Nanobody designs against PGDYG protein

Target, PGDYG protein: MNYKVEVKCQAVQFDGNLVNMPNWFLDRFAVAKQNNEWLLFDDDNGESVIQLGDYVVLYPDDGLEIVPADVFATRFTAYA

Starting nanobody, numbered sequentially rather than by an antibody scheme: QVQLQESGGGLVQPGGSLRLSCAASGRVRSINPASWFRQAPGKEREFVATATFNLGRSFYADSVQGRFTVSRDNAKNTVYLQMNSLKPEDTAVYYCAIRVTLRSGERRGYWGQGTQVTVSS

Predicted starting complex, target first:
Amino acid sequence: MNYKVEVKCQAVQFDGNLVNMPNWFLDRFAVAKQNNEWLLFDDDNGESVIQLGDYVVLYPDDGLEIVPADVFATRFTAYA
Amino acid sequence: QVQLQESGGGLVQPGGSLRLSCAASGRVRSINPASWFRQAPGKEREFVATATFNLGRSFYADSVQGRFTVSRDNAKNTVYLQMNSLKPEDTAVYYCAIRVTLRSGERRGYWGQGTQVTVSS
């Protein structure tokens, strides 16, 4: 049996500062830059490498994914 | 609710030192992590430093490495940025960004209002 389901998520594009980040980002994450590399700190998942322009995606089960912008454009669709 | 009060900015000559403070009030159990950003006139806000106090790690922008130190006093719910060997290019408004754990156990992130640092002869 093959099944599929639509999964809705929240996402924000990382731009190297926190000015435009939504509250759910600020409540869970911090960032740092070291040696021209950005790091994302998550209380639950530790530290991850992130690039400018990547999307930070938060799923309903609190799952986290860091998605390159070109991959995000092909995998995700905005909805209203 | 939690309120942040930034302080410690001002005018200083090149080579001088300042200590910025970011104090949280309210029902705060702890602060972790803490970051500092800065914004010079006509520029985007840029990363300065982050400390992950629970892991004992600190990260600094290349331009401030070895001159700036992030610390905290958990009893006072205050985070500090010690700035030594200040240069004119350090002139900016400095913003703290901290995450607090409330006494309820809830975690919340806050921006400070910013404090001006001016390094000039």

All structures and binding outcomes here are computed predictions, and none has been measured.

The first design, P33F+R99N+R108K, is favored by the calculation over the starting nanobody. In CDR1, Phe33 keeps proline's contact with target Ala30 and extends to Asp42 and Asp43. In CDR3, Asn99 gives up arginine's salt bridge to target Asp43 and its hold on Arg28, hydrogen bonding instead to the backbone of Leu26 and Asp27. Lys108 preserves the salt bridge to target Asp27. Broader aromatic coverage and backbone bonding may both help, though their shares cannot be separated. This design becomes the parent.

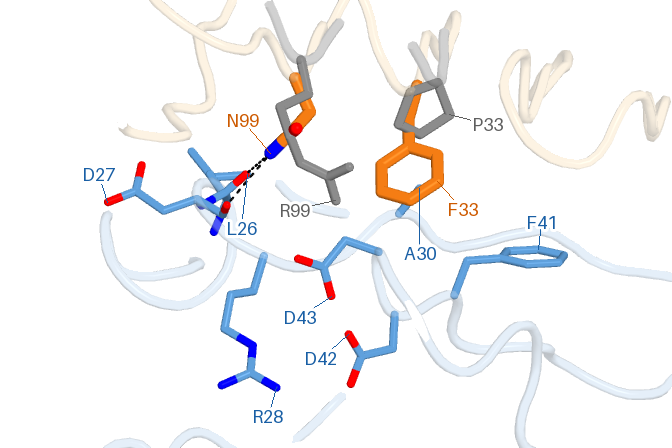
R99N and P33F near target Leu26, Asp27, Ala30 and Asp43, with old side chains in gray, new ones in orange and target residues in blue. Here and below, any dashes link polar atoms that lie close in one sampled model; a bond that most other predictions lack is treated as absent in the text.

S35A+R107K is disfavored relative to the parent. Ser35 in CDR1 only grazes target Ala30 and Val31, and alanine makes no lasting contact. Lys107 in CDR3 keeps the salt bridge to target Asp43 but loses arginine's close packing there. Either small loss could matter.

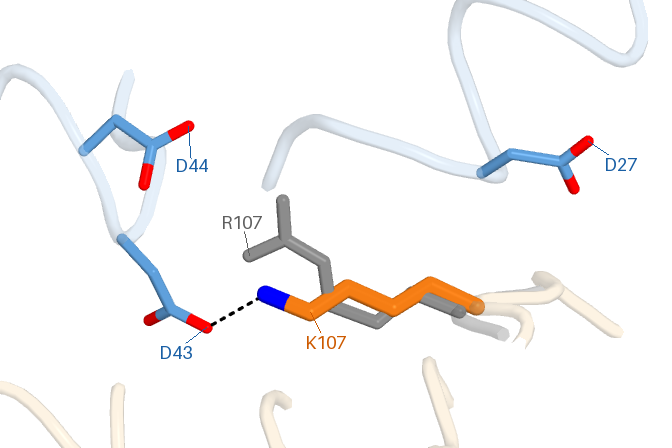
R107K near target Asp27, Asp43 and Asp44.

The calculation strongly disfavors S35Y+G109W. The complex cannot be modelled with confidence, so the new contacts are unknown. Ser35 lies near target Ala30 and Val31, while Gly109 in CDR3 bonds to Asp27 through its backbone. Large rings may simply not fit one or both sites.

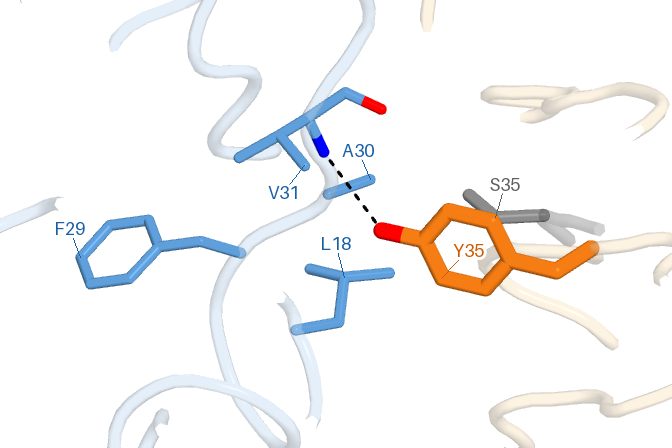
S35Y near target Leu18, Ala30 and Val31.

L55E+K108I+G109K is also strongly disfavored. Glu55 in CDR2 loses leucine's light contact with target Phe41 and Gly46, and Ile108 cannot form the Asp27 salt bridge. Lys109 lies against target Asp27 and bonds to the Phe29 backbone, but the binder's Asn99 loses its backbone partners. Moving the positive charge along the loop apparently does not make up for these losses.

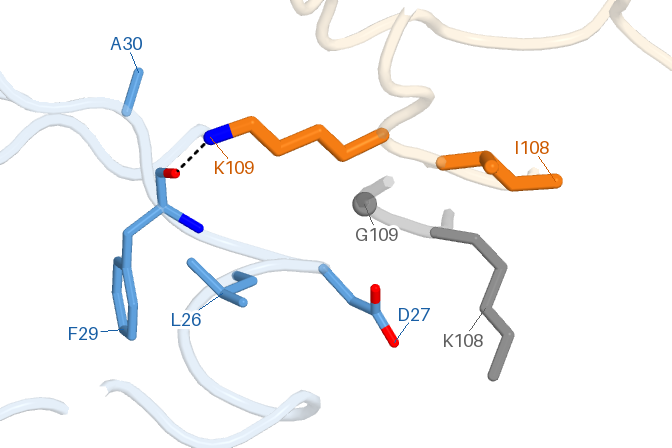
G109K and K108I near target Leu26, Asp27 and Phe29.

G109A alone is favored by the calculation and gives the new parent. Alanine retains the backbone hydrogen bond to target Asp27. Elsewhere, binder Asn32 gains a hydrogen bond to target Asp43 and binder Arg45 one to the Asn17 backbone, while Asn99 lets go of Asp27 and Phe33 of Asp43. Since the contact at position 109 is unchanged, the benefit may come from a methyl group restraining the loop with little added bulk.

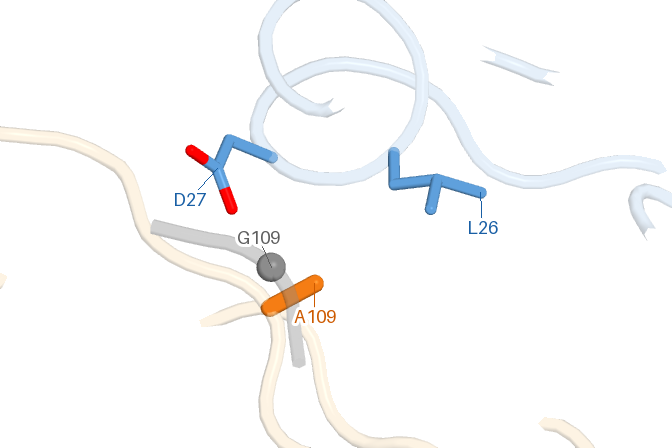
G109A beside target Leu26 and Asp27.

With F33Y+K108S, the design is strongly disfavored. Tyr33 still covers target Ala30 and Phe41, and trades contact with Asp42 for a hydrogen bond to Asp43. Ser108, short and neutral, only brushes target Asp27. The lost salt bridge is a plausible cost, although binder Asn32 and Arg45 lose hydrogen bonds too.

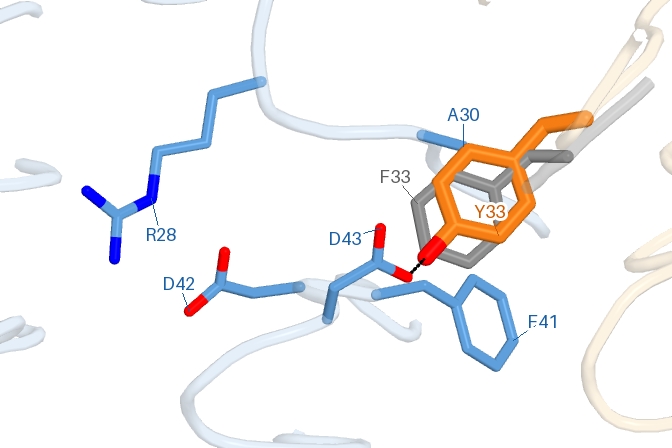
F33Y near target Ala30, Phe41, Asp42 and Asp43.

F33Y+R57S+K108R is disfavored. Tyr33 bonds to both the side chain and backbone of target Asp43, while Ser57 in CDR2 drops arginine's salt bridge to Glu47. Arg108 is still positive but hardly reaches target Asp27, so keeping the charge does not guarantee the pairing in this model.

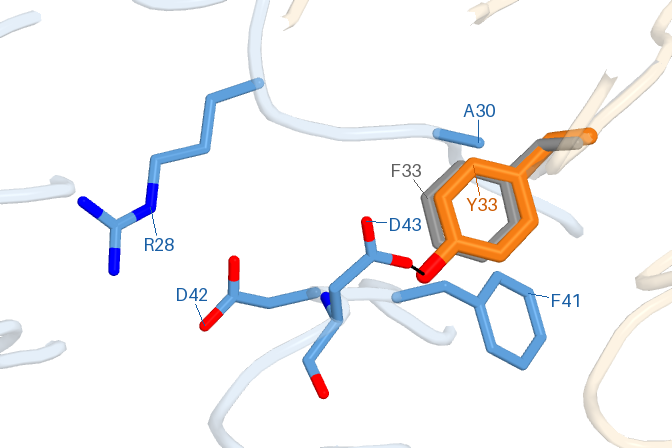
F33Y near target Ala30, Phe41 and Asp43.

The calculation comes out strongly against T50I+N99R+K108S. No reliable binding arrangement emerges. The mutations remove the CDR2 threonine that bonds to the backbone of target Val31, the asparagine that now bonds to the Leu26 and Phe29 backbone, and the lysine paired with Asp27. The damage cannot be assigned among them.

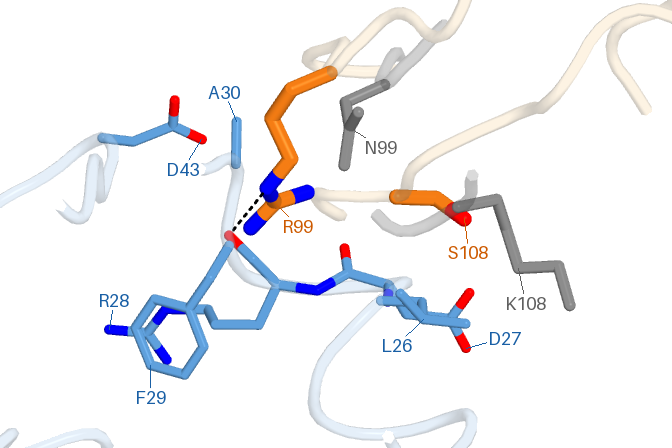
N99R and K108S near target Leu26, Asp27, Phe29 and Asp43.

S35A by itself is strongly disfavored. The faint contact with target Ala30 and Val31 disappears, binder Asn32 leaves Asp43, and Phe33 shifts from Phe41 toward Phe29 and Asp43. Serine's direct contacts do not explain so large an effect. Its hydroxyl may help hold CDR1 in position.

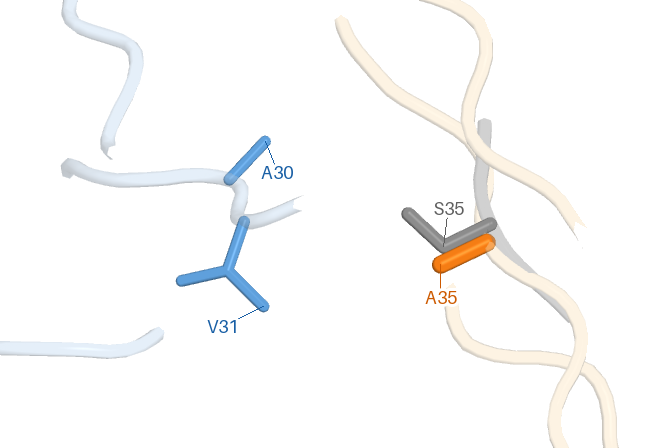
S35A beside target Ala30 and Val31.

L55F+N99Q+R107I is strongly disfavored as well. Phe55 rests more fully on target Phe41 and Gly46, and the longer Gln99 moves its backbone bonds from Leu26 and Phe29 to Asp27 and Arg28. In the parent, Arg107 bridges to target Asp42 and Asp44 despite the nearby positive charge of Arg28. Isoleucine cannot pair with these acids, which may outweigh the added packing.

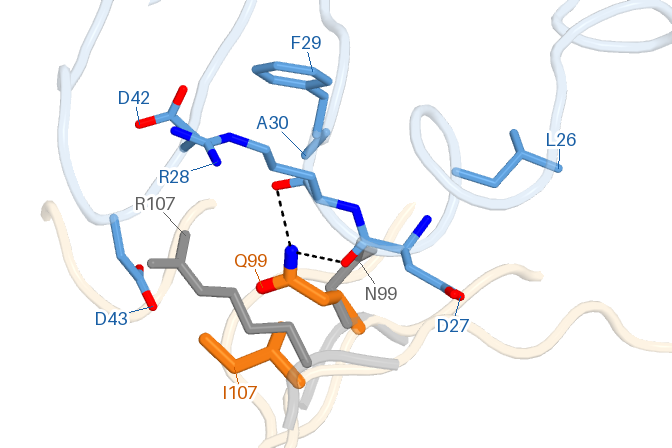
N99Q and R107I near target Leu26, Asp27, Arg28, Phe29 and Asp42.

For T50A+L55Q+F59M, the calculation is again strongly unfavorable. Ala50 loses the hydrogen bond to target Val31 and the contact with Phe41, while polar Gln55 only skims the surface. Met59 retains target Ala32, Gln34 and Phe41 but no longer reaches Leu39. Together these CDR2 mutations seem to thin the cover over a largely hydrophobic patch on the target's strands.

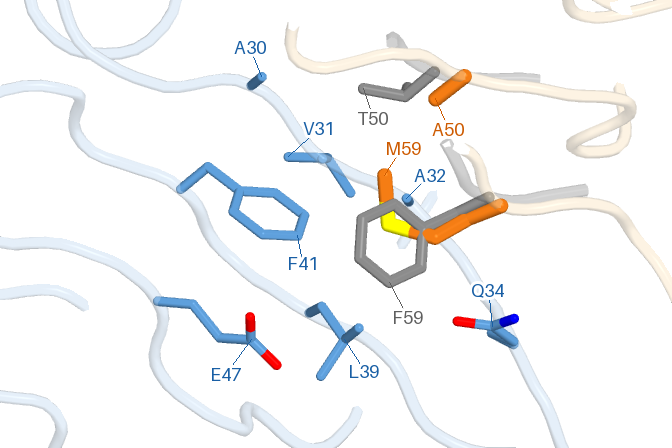
F59M and T50A near target Val31, Ala32, Leu39 and Phe41.

F33Y alone is neither favored nor disfavored, and the parent stays. The ring remains on target Ala30 and Phe41, and the new hydrogen bonds to Asp43 bring no net gain, perhaps because they replace bonds to water. This suggests that the accompanying mutations, particularly K108S, were costly in the earlier Tyr33 designs.

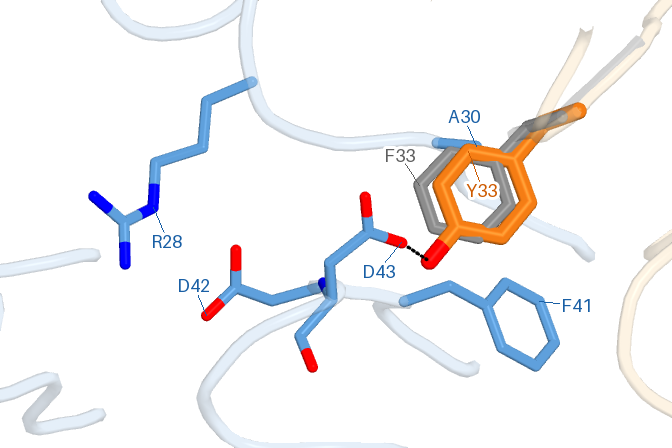
F33Y near target Ala30, Phe41, Asp42 and Asp43.

The calculation strongly disfavors S35N+R107S. Asn35 gains a hydrogen bond to the backbone of target Val31, but Ser107 abandons the salt bridges to Asp42 and Asp44. Binder Asn32 also leaves target Asp43, and Phe33 leaves Phe41, as with S35A. Disturbed CDR1 packing and the missing charge could both contribute.

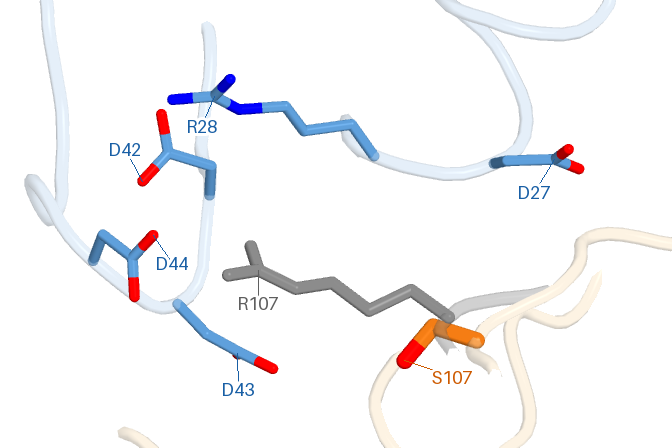
R107S near target Asp27, Arg28, Asp42 and Asp44.

F33L+S35V is strongly disfavored. Both new side chains touch target Ala30, but Leu33 misses Phe41 and Asp42, which the ring reached. Binder Asn32, Arg45 and Asn99 also lose hydrogen bonds. Greasy side chains alone do not seem to reproduce the fit of the parent's CDR1.

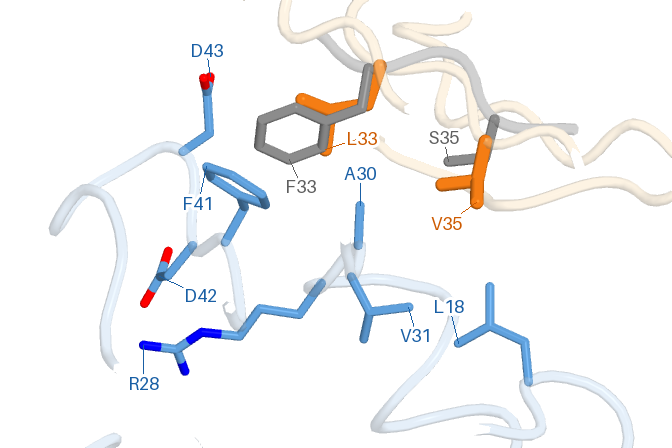
F33L and S35V near target Ala30, Val31, Phe41 and Asp42.

F33I+N54A+F59W is disfavored by the calculation. Ile33 touches only target Ala30, and Ala54 in CDR2 loses asparagine's hydrogen bond to Asp43. Trp59 covers the same target residues as phenylalanine, Ala32, Gln34, Leu39 and Phe41, so the losses at binder positions 33 and 54 are the likelier causes.

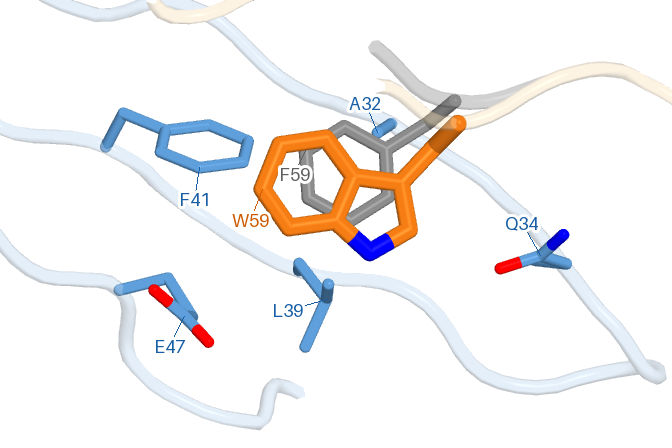
F59W near target Ala32, Gln34, Leu39 and Phe41.

F33L+N54H+L55G comes out strongly disfavored. This time Leu33 reaches target Phe41 and Asp43 but leaves Ala30, again suggesting that leucine cannot span what the ring does. Neither His54 nor Gly55 holds a lasting contact, so this part of CDR2 loses both the bond to target Asp43 and its light touch on Phe41.

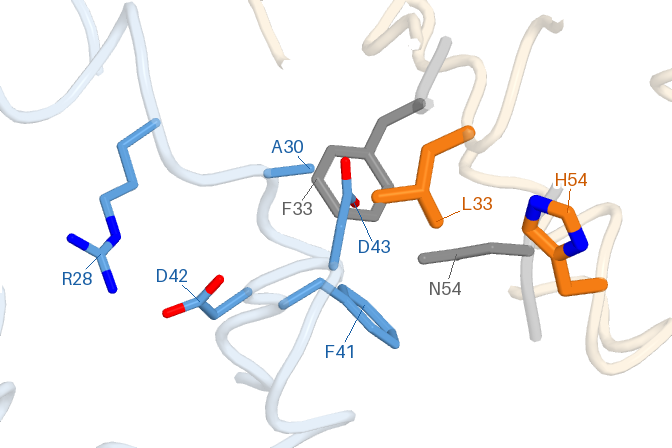
F33L and N54H near target Ala30, Phe41 and Asp43.

The calculation also strongly disfavors T52Y+N99F+R107K. Tyr52 in CDR2 meets target Phe41 just as threonine did. Phe99 lies along target Arg28, Phe29 and Ala30, but cannot supply asparagine's hydrogen bonds, possibly leaving backbone groups covered and unpaired. Lys107 pairs with target Asp43 in place of Asp42 and Asp44, and binder Asn54 loses its bond to Asp43.

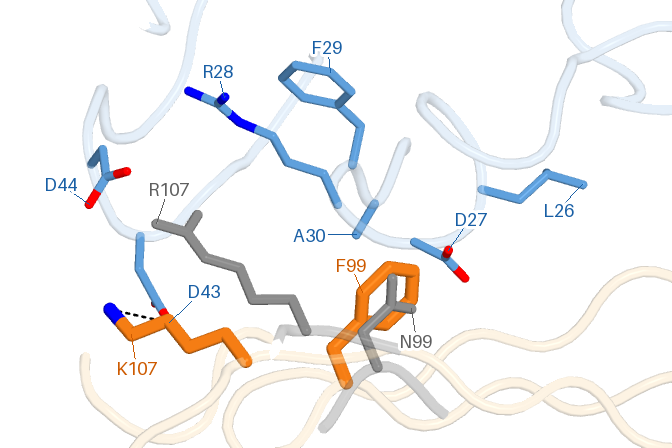
N99F and R107K near target Leu26, Phe29, Ala30, Asp43 and Asp44.

T50V+R57S is favored by the calculation and becomes the parent. Val50, similar in shape to threonine, gives up the hydrogen bond to target Val31 and sits loosely by Ala30, Val31, Ala32 and Phe41. Ser57 drops the Glu47 salt bridge. Meanwhile, binder Phe33 gains contact with target Phe29, Asn54 with Asp43, and Leu55 with Gly46. The mutated residues' own contacts do not explain the gain, but the neighboring loops may settle more closely.

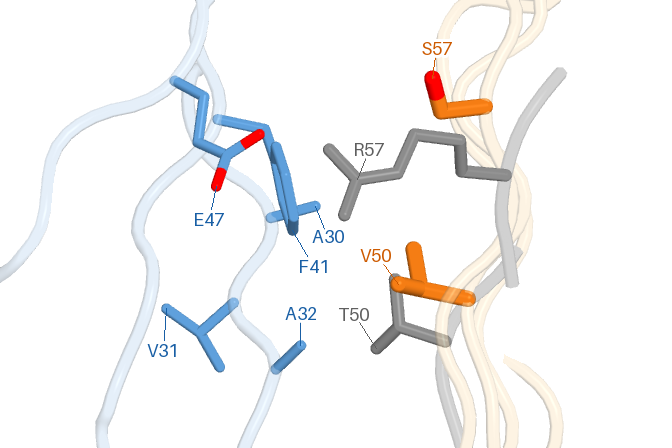
T50V and R57S near target Val31, Ala32, Phe41 and Glu47.

L55I+A109F is strongly disfavored. Ile55, branched nearer the backbone than leucine, loses target Phe41 and only brushes Asp42 and Gly46. Phe109 keeps the backbone bond to target Asp27 and adds contact with Leu26, but binder Phe33 loses Phe41 and Asp42, and Tyr60 loses its bond to Gln34. Either mutation may shift the nanobody out of position.

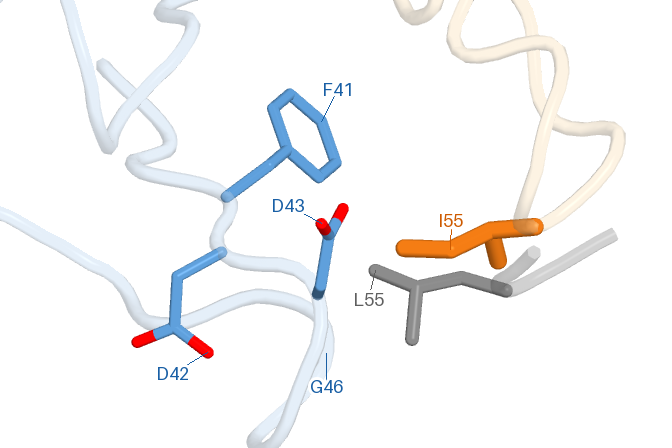
L55I near target Phe41, Asp42 and Gly46.

The best design overall carries P33F+T50V+R57S+R99N+R108K+G109A. The calculation strongly favors it over the starting nanobody, and its interface is predicted with confidence.

Final sequence: QVQLQESGGGLVQPGGSLRLSCAASGRVRSINFASWFRQAPGKEREFVAVATFNLGSSFYADSVQGRFTVSRDNAKNTVYLQMNSLKPEDTAVYYCAINVTLRSGERKAYWGQGTQVTVSS

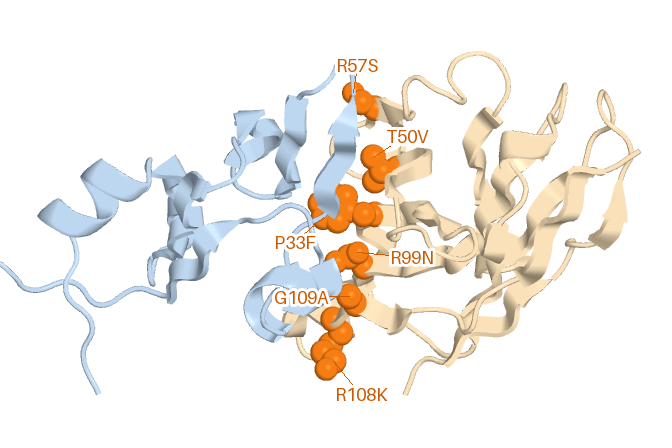
The final complex, with the target in pale blue, the binder in pale orange and the side chains that differ from the start as orange spheres.

On this target, the predictions favor aromatic and hydrophobic cover for the strands around Ala30, Ala32, Leu39 and Phe41. Binder position 33 does best with a ring, either phenylalanine or tyrosine, supported by Thr52, Leu55 and Phe59. Valine suits position 50 when paired with Ser57, and the salt bridge to target Glu47 appears dispensable. In the framework, Phe37 and Trp111 cover target Leu18, Phe47 meets Ala32 and Lys33, and Tyr60, Asp62 and Gln65 bond to Gln34 and Asn35.

The target's acidic and backbone groups call for well-placed polar partners. The predictions favor binder Asn99 against the backbone from Leu26 to Phe29, Lys108 against Asp27, Arg107 against Asp42 and Asp44, and Asn54 against Asp43. Small residues are preferred at two binder sites, serine at 35 and alanine at 109, each supported by a single mutation.

The changes to avoid are replacing Ser35, putting bulk at 109, using an aliphatic residue at 33, exchanging Asn99 or Leu55, and removing the charge at 107 or 108. Apart from Ser35, these cautions rest on combined mutations and are less certain. An added hydrogen bond or contact does not by itself improve predicted binding.